# Redesigning a minibinder against a Tox-REase-7 protein

Our target was a bacterial Tox-REase-7 domain-containing protein.

Target sequence: MINPKQRIPSLSGTAKYRIPDELLHDQKILREIKNVSSQSYTNQLKDFNAWAKQNGYQFILEVRPGAKLSGPLQEAIKNGEIILKYIGQ

Starting binder: QLSYSEIRRSPAFKRFARDNRREYRALFRRLLAKHGGSADAYGFALDELYDEMVDFYQVLEYDRAAA

Structure prediction before any mutation:
């Protein structure tokens, strides 16, 4: 089965649950695709990070080339919690 | 099931967002203040606002499909 969308609990409690774009159990990858011109460190992304850490997954965030990223999001990428990739690669 | 990006582009979500803009106005002002005087504050605040709106919409859509 490829690319099934599955809900995960919102560990922060800010939502009823979250639906990552991809949740690849064999590879332990949580991937979210953000085709936007700017991206902040939202509660959604914080929930993806927390769940990925708790379950031993890598959190890959794919953004539009040239997207502006907020300071807190840049920090999470810099410290290795979130792996940044660009749409089209 | 629709991802965040798919929902955000959908006409149904755009109608939902318009219909509920009053209820989210106060949240948007707080999000603007959170990002201070940054040149990008408007974009970041809007992104966070839509994150909350899409999340609520996803729950409604998911629960309806499960029924």

Nothing was tested at the bench; every structure and every effect on binding was a model's prediction.

## Aspartate in place of Ser5, glutamine in place of Asp47

The first step, aspartate in place of the binder's Ser5 and glutamine in place of its Asp47, was predicted to strengthen binding. Ser5 had hydrogen-bonded to the backbone of target Ile33, whereas Asp5 bonded to target Asn35. Gln47 gave up bonding to target Ser40, still bonded to Gln39, and lay against Val36 and Ser38. Neither replacement could be credited alone, and both entered the working design.

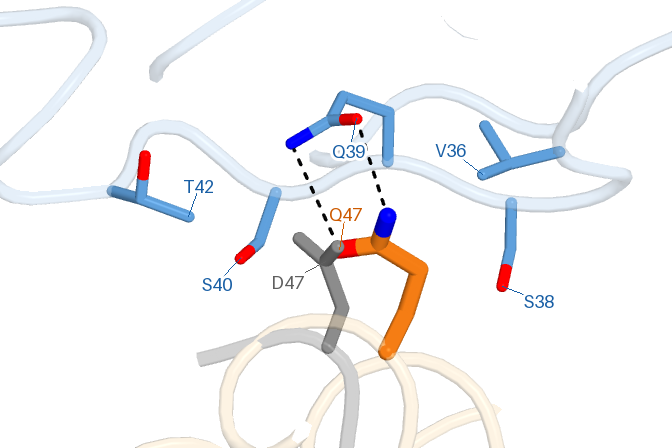
Glutamine (orange) in place of binder Asp47 (gray), with target Val36, Ser38, Gln39 and Ser40 in blue. Throughout, dashed lines are the polar contacts of just the one model drawn; a bond that most other predictions lack is treated as absent in the text.

## Arginine in place of Glu48, asparagine in place of Gln58, glutamate in place of Asp63

With Arg48, Asn58 and Glu63, the binder scored far below the working design. Glu48 had hydrogen-bonded to target Ser40, Gln58 to target Lys5, and Asp63 had formed a salt bridge with target Lys16. The model could not place this variant reliably, so its contacts remained unknown.

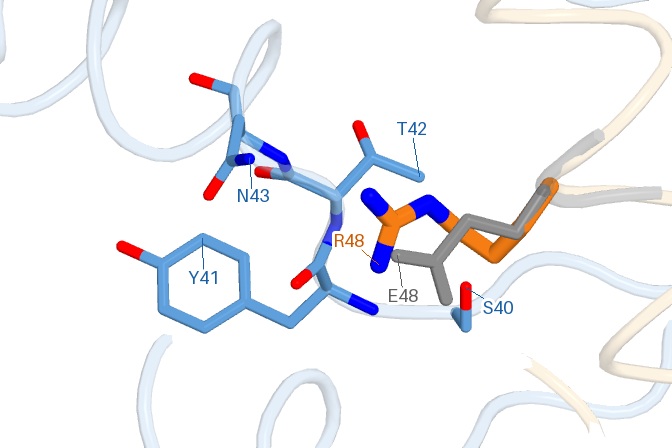
Arginine in place of binder Glu48, overlaid on the earlier pose, with target Ser40 and Thr42.

## Leucine in place of Gln47, aspartate in place of Glu48, tyrosine in place of Asp63

Together, Leu47, Asp48 and Tyr63 were expected to reduce affinity sharply. Again no dependable pose emerged. Leucine's side chain could not hydrogen-bond to target Gln39, nor could tyrosine form a salt bridge with target Lys16, and either loss may have mattered.

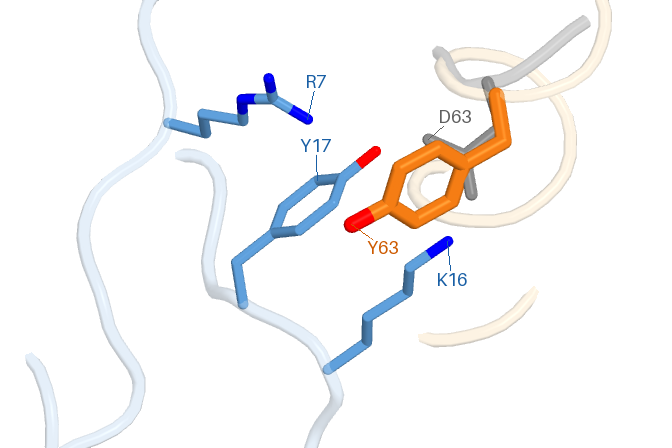
Tyrosine in place of binder Asp63, overlaid on the earlier pose, with target Arg7, Lys16 and Tyr17.

## Serine in place of Asp5, proline in place of Ser38, glutamate in place of Asp63

A binder carrying Ser5, Pro38 and Glu63 was less likely to bind, by the model. Ser5 bonded to the backbone of target Asn35, while Glu63 kept target Lys16 and Tyr17 and added a salt bridge to Arg7. Binder position 38, in a loop, made no lasting contact before or after. Proline may have strained that loop, but the contacts did not settle the cause.

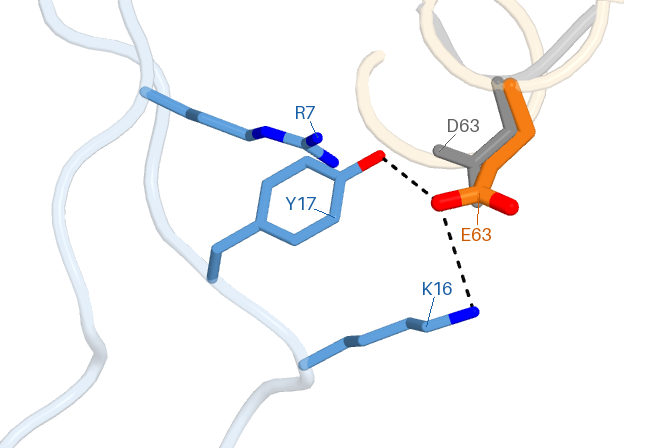
Glutamate in place of binder Asp63, with target Arg7, Lys16 and Tyr17.

## Lysine in place of Glu48

Lysine in place of Glu48 was predicted to destabilize the complex greatly. Glutamate had bonded to target Ser40 and rested against Thr42; with lysine, the binder's placement became uncertain. Charge reversal here thus seemed sufficient to explain the earlier Arg48 variant too.

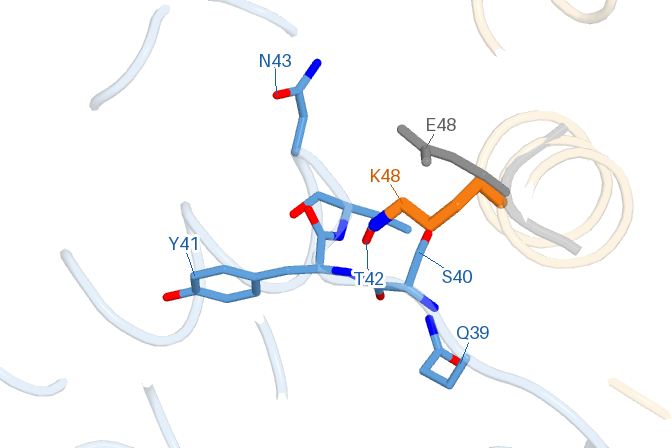
Lysine in place of binder Glu48, overlaid on the earlier pose, with target Gln39, Ser40 and Thr42.

## Phenylalanine in place of Glu48

Phenylalanine at the same position scored far below the working design. The pose was unreliable, but a bulky nonpolar ring was plausibly a poor partner for the hydroxyls of target Ser40 and Thr42.

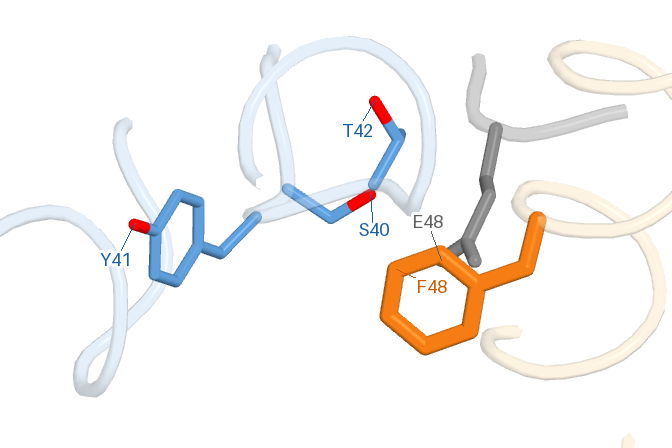
Phenylalanine in place of binder Glu48, with target Ser40, Tyr41 and Thr42.

## Tyrosine in place of Glu48

Tyrosine there was predicted to weaken binding, though less severely. Its hydroxyl perhaps suited the polar surroundings of target Ser40 better than a bare ring, but there was no trustworthy pose to confirm this. The working design kept Glu48.

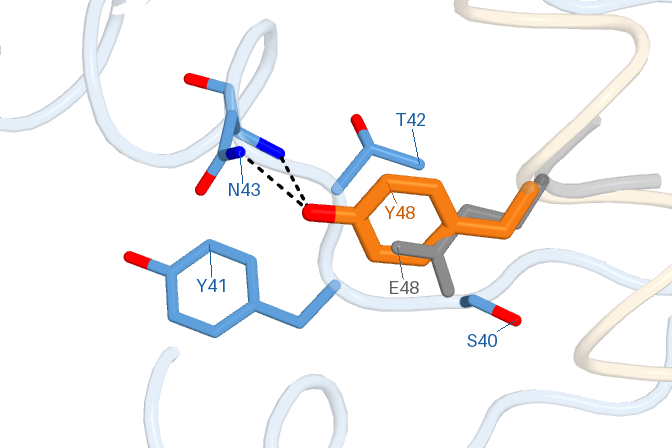
Tyrosine in place of binder Glu48, with target Ser40, Tyr41, Thr42 and Asn43.

## Methionine in place of Leu2

Methionine in place of Leu2 left predicted affinity essentially unchanged and was not kept. Leu2, in a loop, had bonded to target Lys5 through its backbone, and Met2 only grazed that residue. The side chain apparently mattered little.

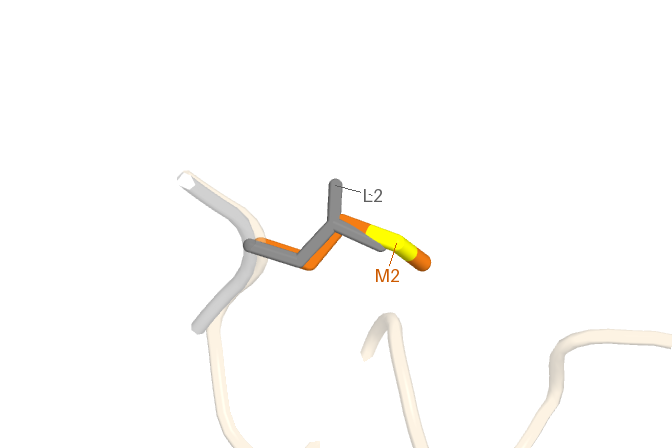
Methionine in place of binder Leu2, with no target residue near enough to draw.

## Glutamate in place of Gln47, tyrosine in place of Asp51

The next pair, Glu47 and Tyr51, made the design much less likely to bind, by the model. Gln47 and Asp51 had both bonded to target Gln39, and Asp51 had paired with target Lys34. No clear pose remained. Losing that salt bridge was one possible cause, and the new charge at binder position 47 another.

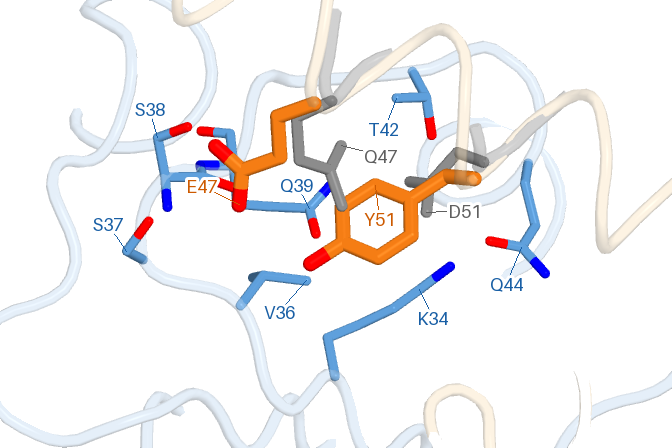
Glutamate and tyrosine in place of binder Gln47 and Asp51, overlaid on the earlier pose, with target Lys34, Val36 and Gln39.

## Arginine in place of Tyr4

Arginine in place of Tyr4 was expected to enhance affinity greatly, and it joined the working design. Tyrosine, on the first helix, had leaned against target Lys34 and Val36. Arginine instead formed a salt bridge with target Glu32. That pairing apparently outweighed both the nearby positive charge of target Lys34 and the loss of hydrogen bonds elsewhere to target Lys5 and Ser38.

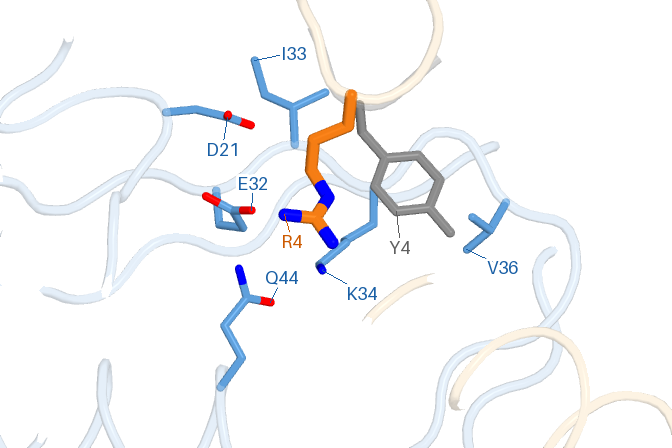
Arginine in place of binder Tyr4, with target Glu32, Lys34 and Val36.

## Glutamate in place of Asp55

Glutamate in place of Asp55 was predicted to weaken binding markedly. It kept the salt bridge to target Arg18 and the hydrogen bond to Gln44. However, binder Asp51 lost its bond to target Gln39, and binder Val59 lost touch with target Lys16. The extra methylene may have nudged the third helix out of position.

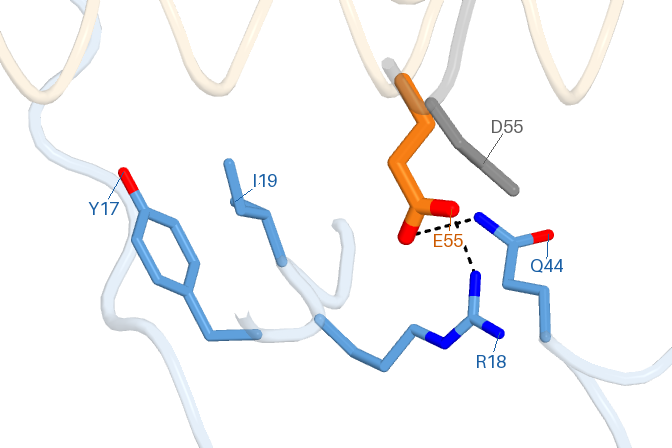
Glutamate in place of binder Asp55, with target Arg18 and Gln44.

## Aspartate in place of Glu48, glutamate in place of Val59

The variant with Asp48 and Glu59 scored far below the working design. Asp48 still bonded to target Ser40 but no longer reached Thr42. Glu59 stayed against target Tyr17 but lost valine's contact with Lys16, forming no salt bridge in return. A charge may have been unwelcome at this packing site.

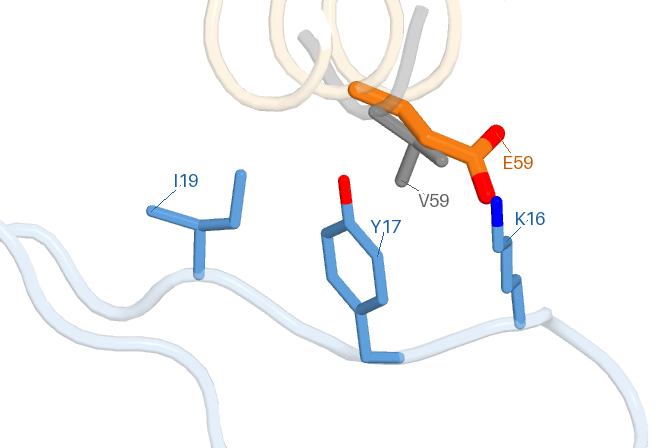
Glutamate in place of binder Val59, with target Lys16, Tyr17 and Ile19.

## Aspartate in place of Glu48, isoleucine in place of Val54, leucine in place of Ala66

Asp48, Ile54 and Leu66 were together predicted to stabilize the complex, and all were carried forward. Asp48 again kept target Ser40 and lost Thr42, position 54 stayed clear of the target, and Leu66 newly brushed target Arg7. These modest changes did not clearly explain the gain. Since Asp48 was tolerated here, Glu59 looked the likelier culprit in the previous step.

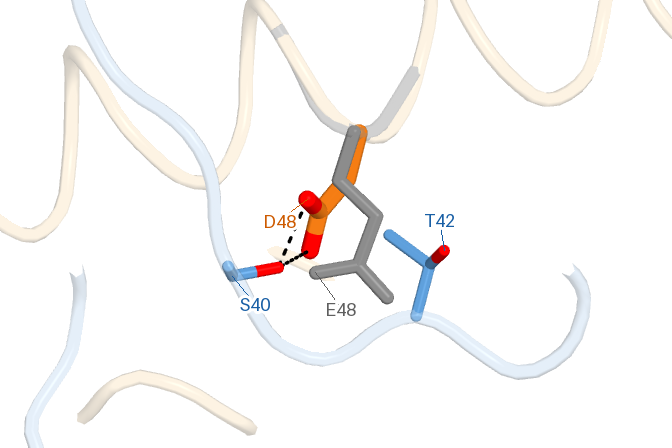
Aspartate in place of binder Glu48, with target Ser40 and Thr42.

## Histidine in place of Phe44, leucine in place of Val59

Introducing His44 and Leu59 was expected to reduce affinity steeply. Phe44 had nestled among target Ser38, Gln39, Lys68, Leu69 and Ser70, and Val59 against target Lys16 and Tyr17. The variant could not be positioned with confidence. Smaller, more polar histidine may have filled its site poorly, although leucine's different shape could also have contributed.

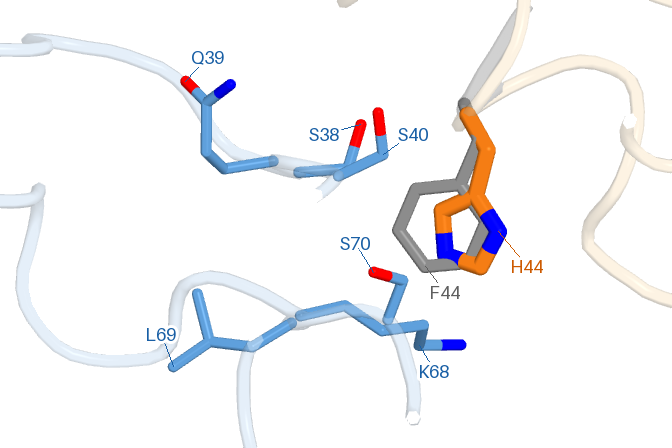
Histidine in place of binder Phe44, overlaid on the earlier pose, with target Ser38, Gln39, Lys68 and Leu69.

## Arginine in place of Phe56

Arginine in place of Phe56 scored above the working design and was adopted. Neither residue touched the target consistently, so the contacts offered no explanation. An effect on the binder's own fold or charge was possible.

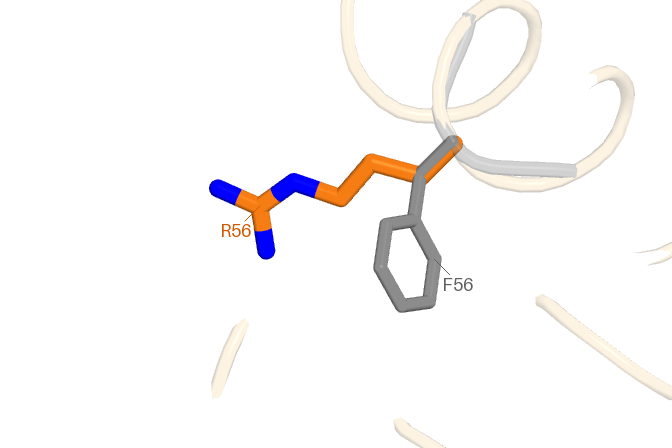
Arginine in place of binder Phe56, with no target residue near enough to draw.

## Leucine in place of His35, valine in place of Leu66

Leu35 with Val66 was predicted to destabilize the complex substantially, and neither was kept. His35 had lightly touched target Ser40, and Leu66 target Arg7. Both contacts vanished, as did the bond from binder Tyr62 to the backbone of target Lys5. These losses seemed small for so large an effect.

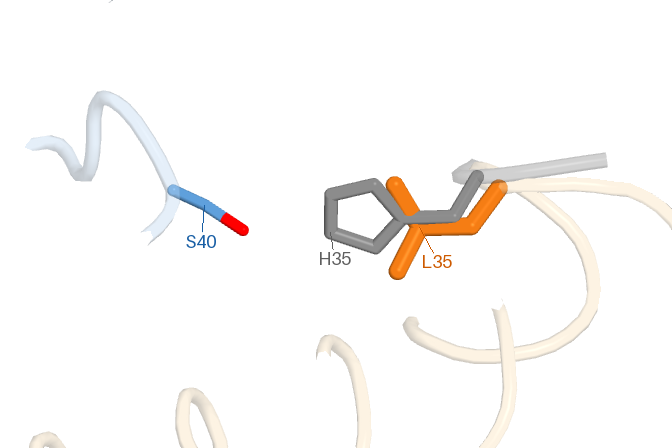
Leucine in place of binder His35, with target Ser40.

## What this target wanted from a binder

The best design overall came from the Arg56 step and also carried Arg4, Asp5, Gln47, Asp48, Ile54 and Leu66. It scored far above the start, with a confidently predicted interface.

Final binder: QLSRDEIRRSPAFKRFARDNRREYRALFRRLLAKHGGSADAYGFALQDLYDEMIDRYQVLEYDRALA

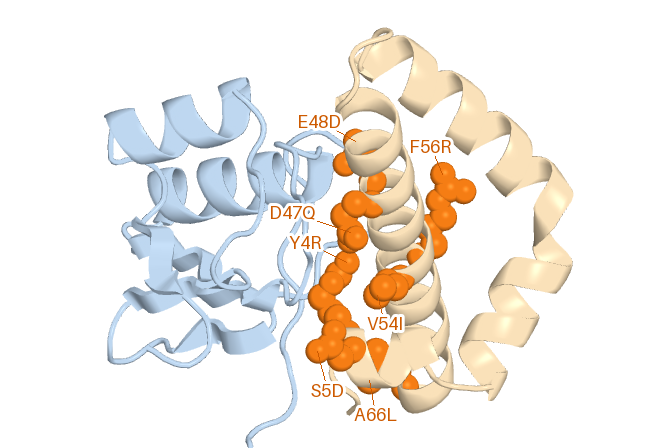
The final complex, with the target pale blue, the binder pale orange and the side chains that differ from the start as orange spheres.

The predictions favored a third helix that alternated acidic and packing side chains. Binder Asp40, Asp51, Asp55 and Asp63 paired with target Lys68, Lys34, Arg18 and Lys16, respectively. Among them, aromatic Phe44 sat between target loops, Gln47 met target Val36, compact Val59 met target Lys16 and Tyr17, and Tyr62 covered target Arg7, Tyr17 and Ile19. Binder position 48 did best with a carboxylate facing target Ser40. On the first helix, Asp5 bonded to target Asn35, and Arg4, facing target Glu32, gave the largest predicted gain.

The predictions argued against positive or aromatic side chains at binder position 48, and against lengthening Asp55. Less certainly, because those replacements came in groups, they favored leaving Phe44, Asp51 and Val59 alone.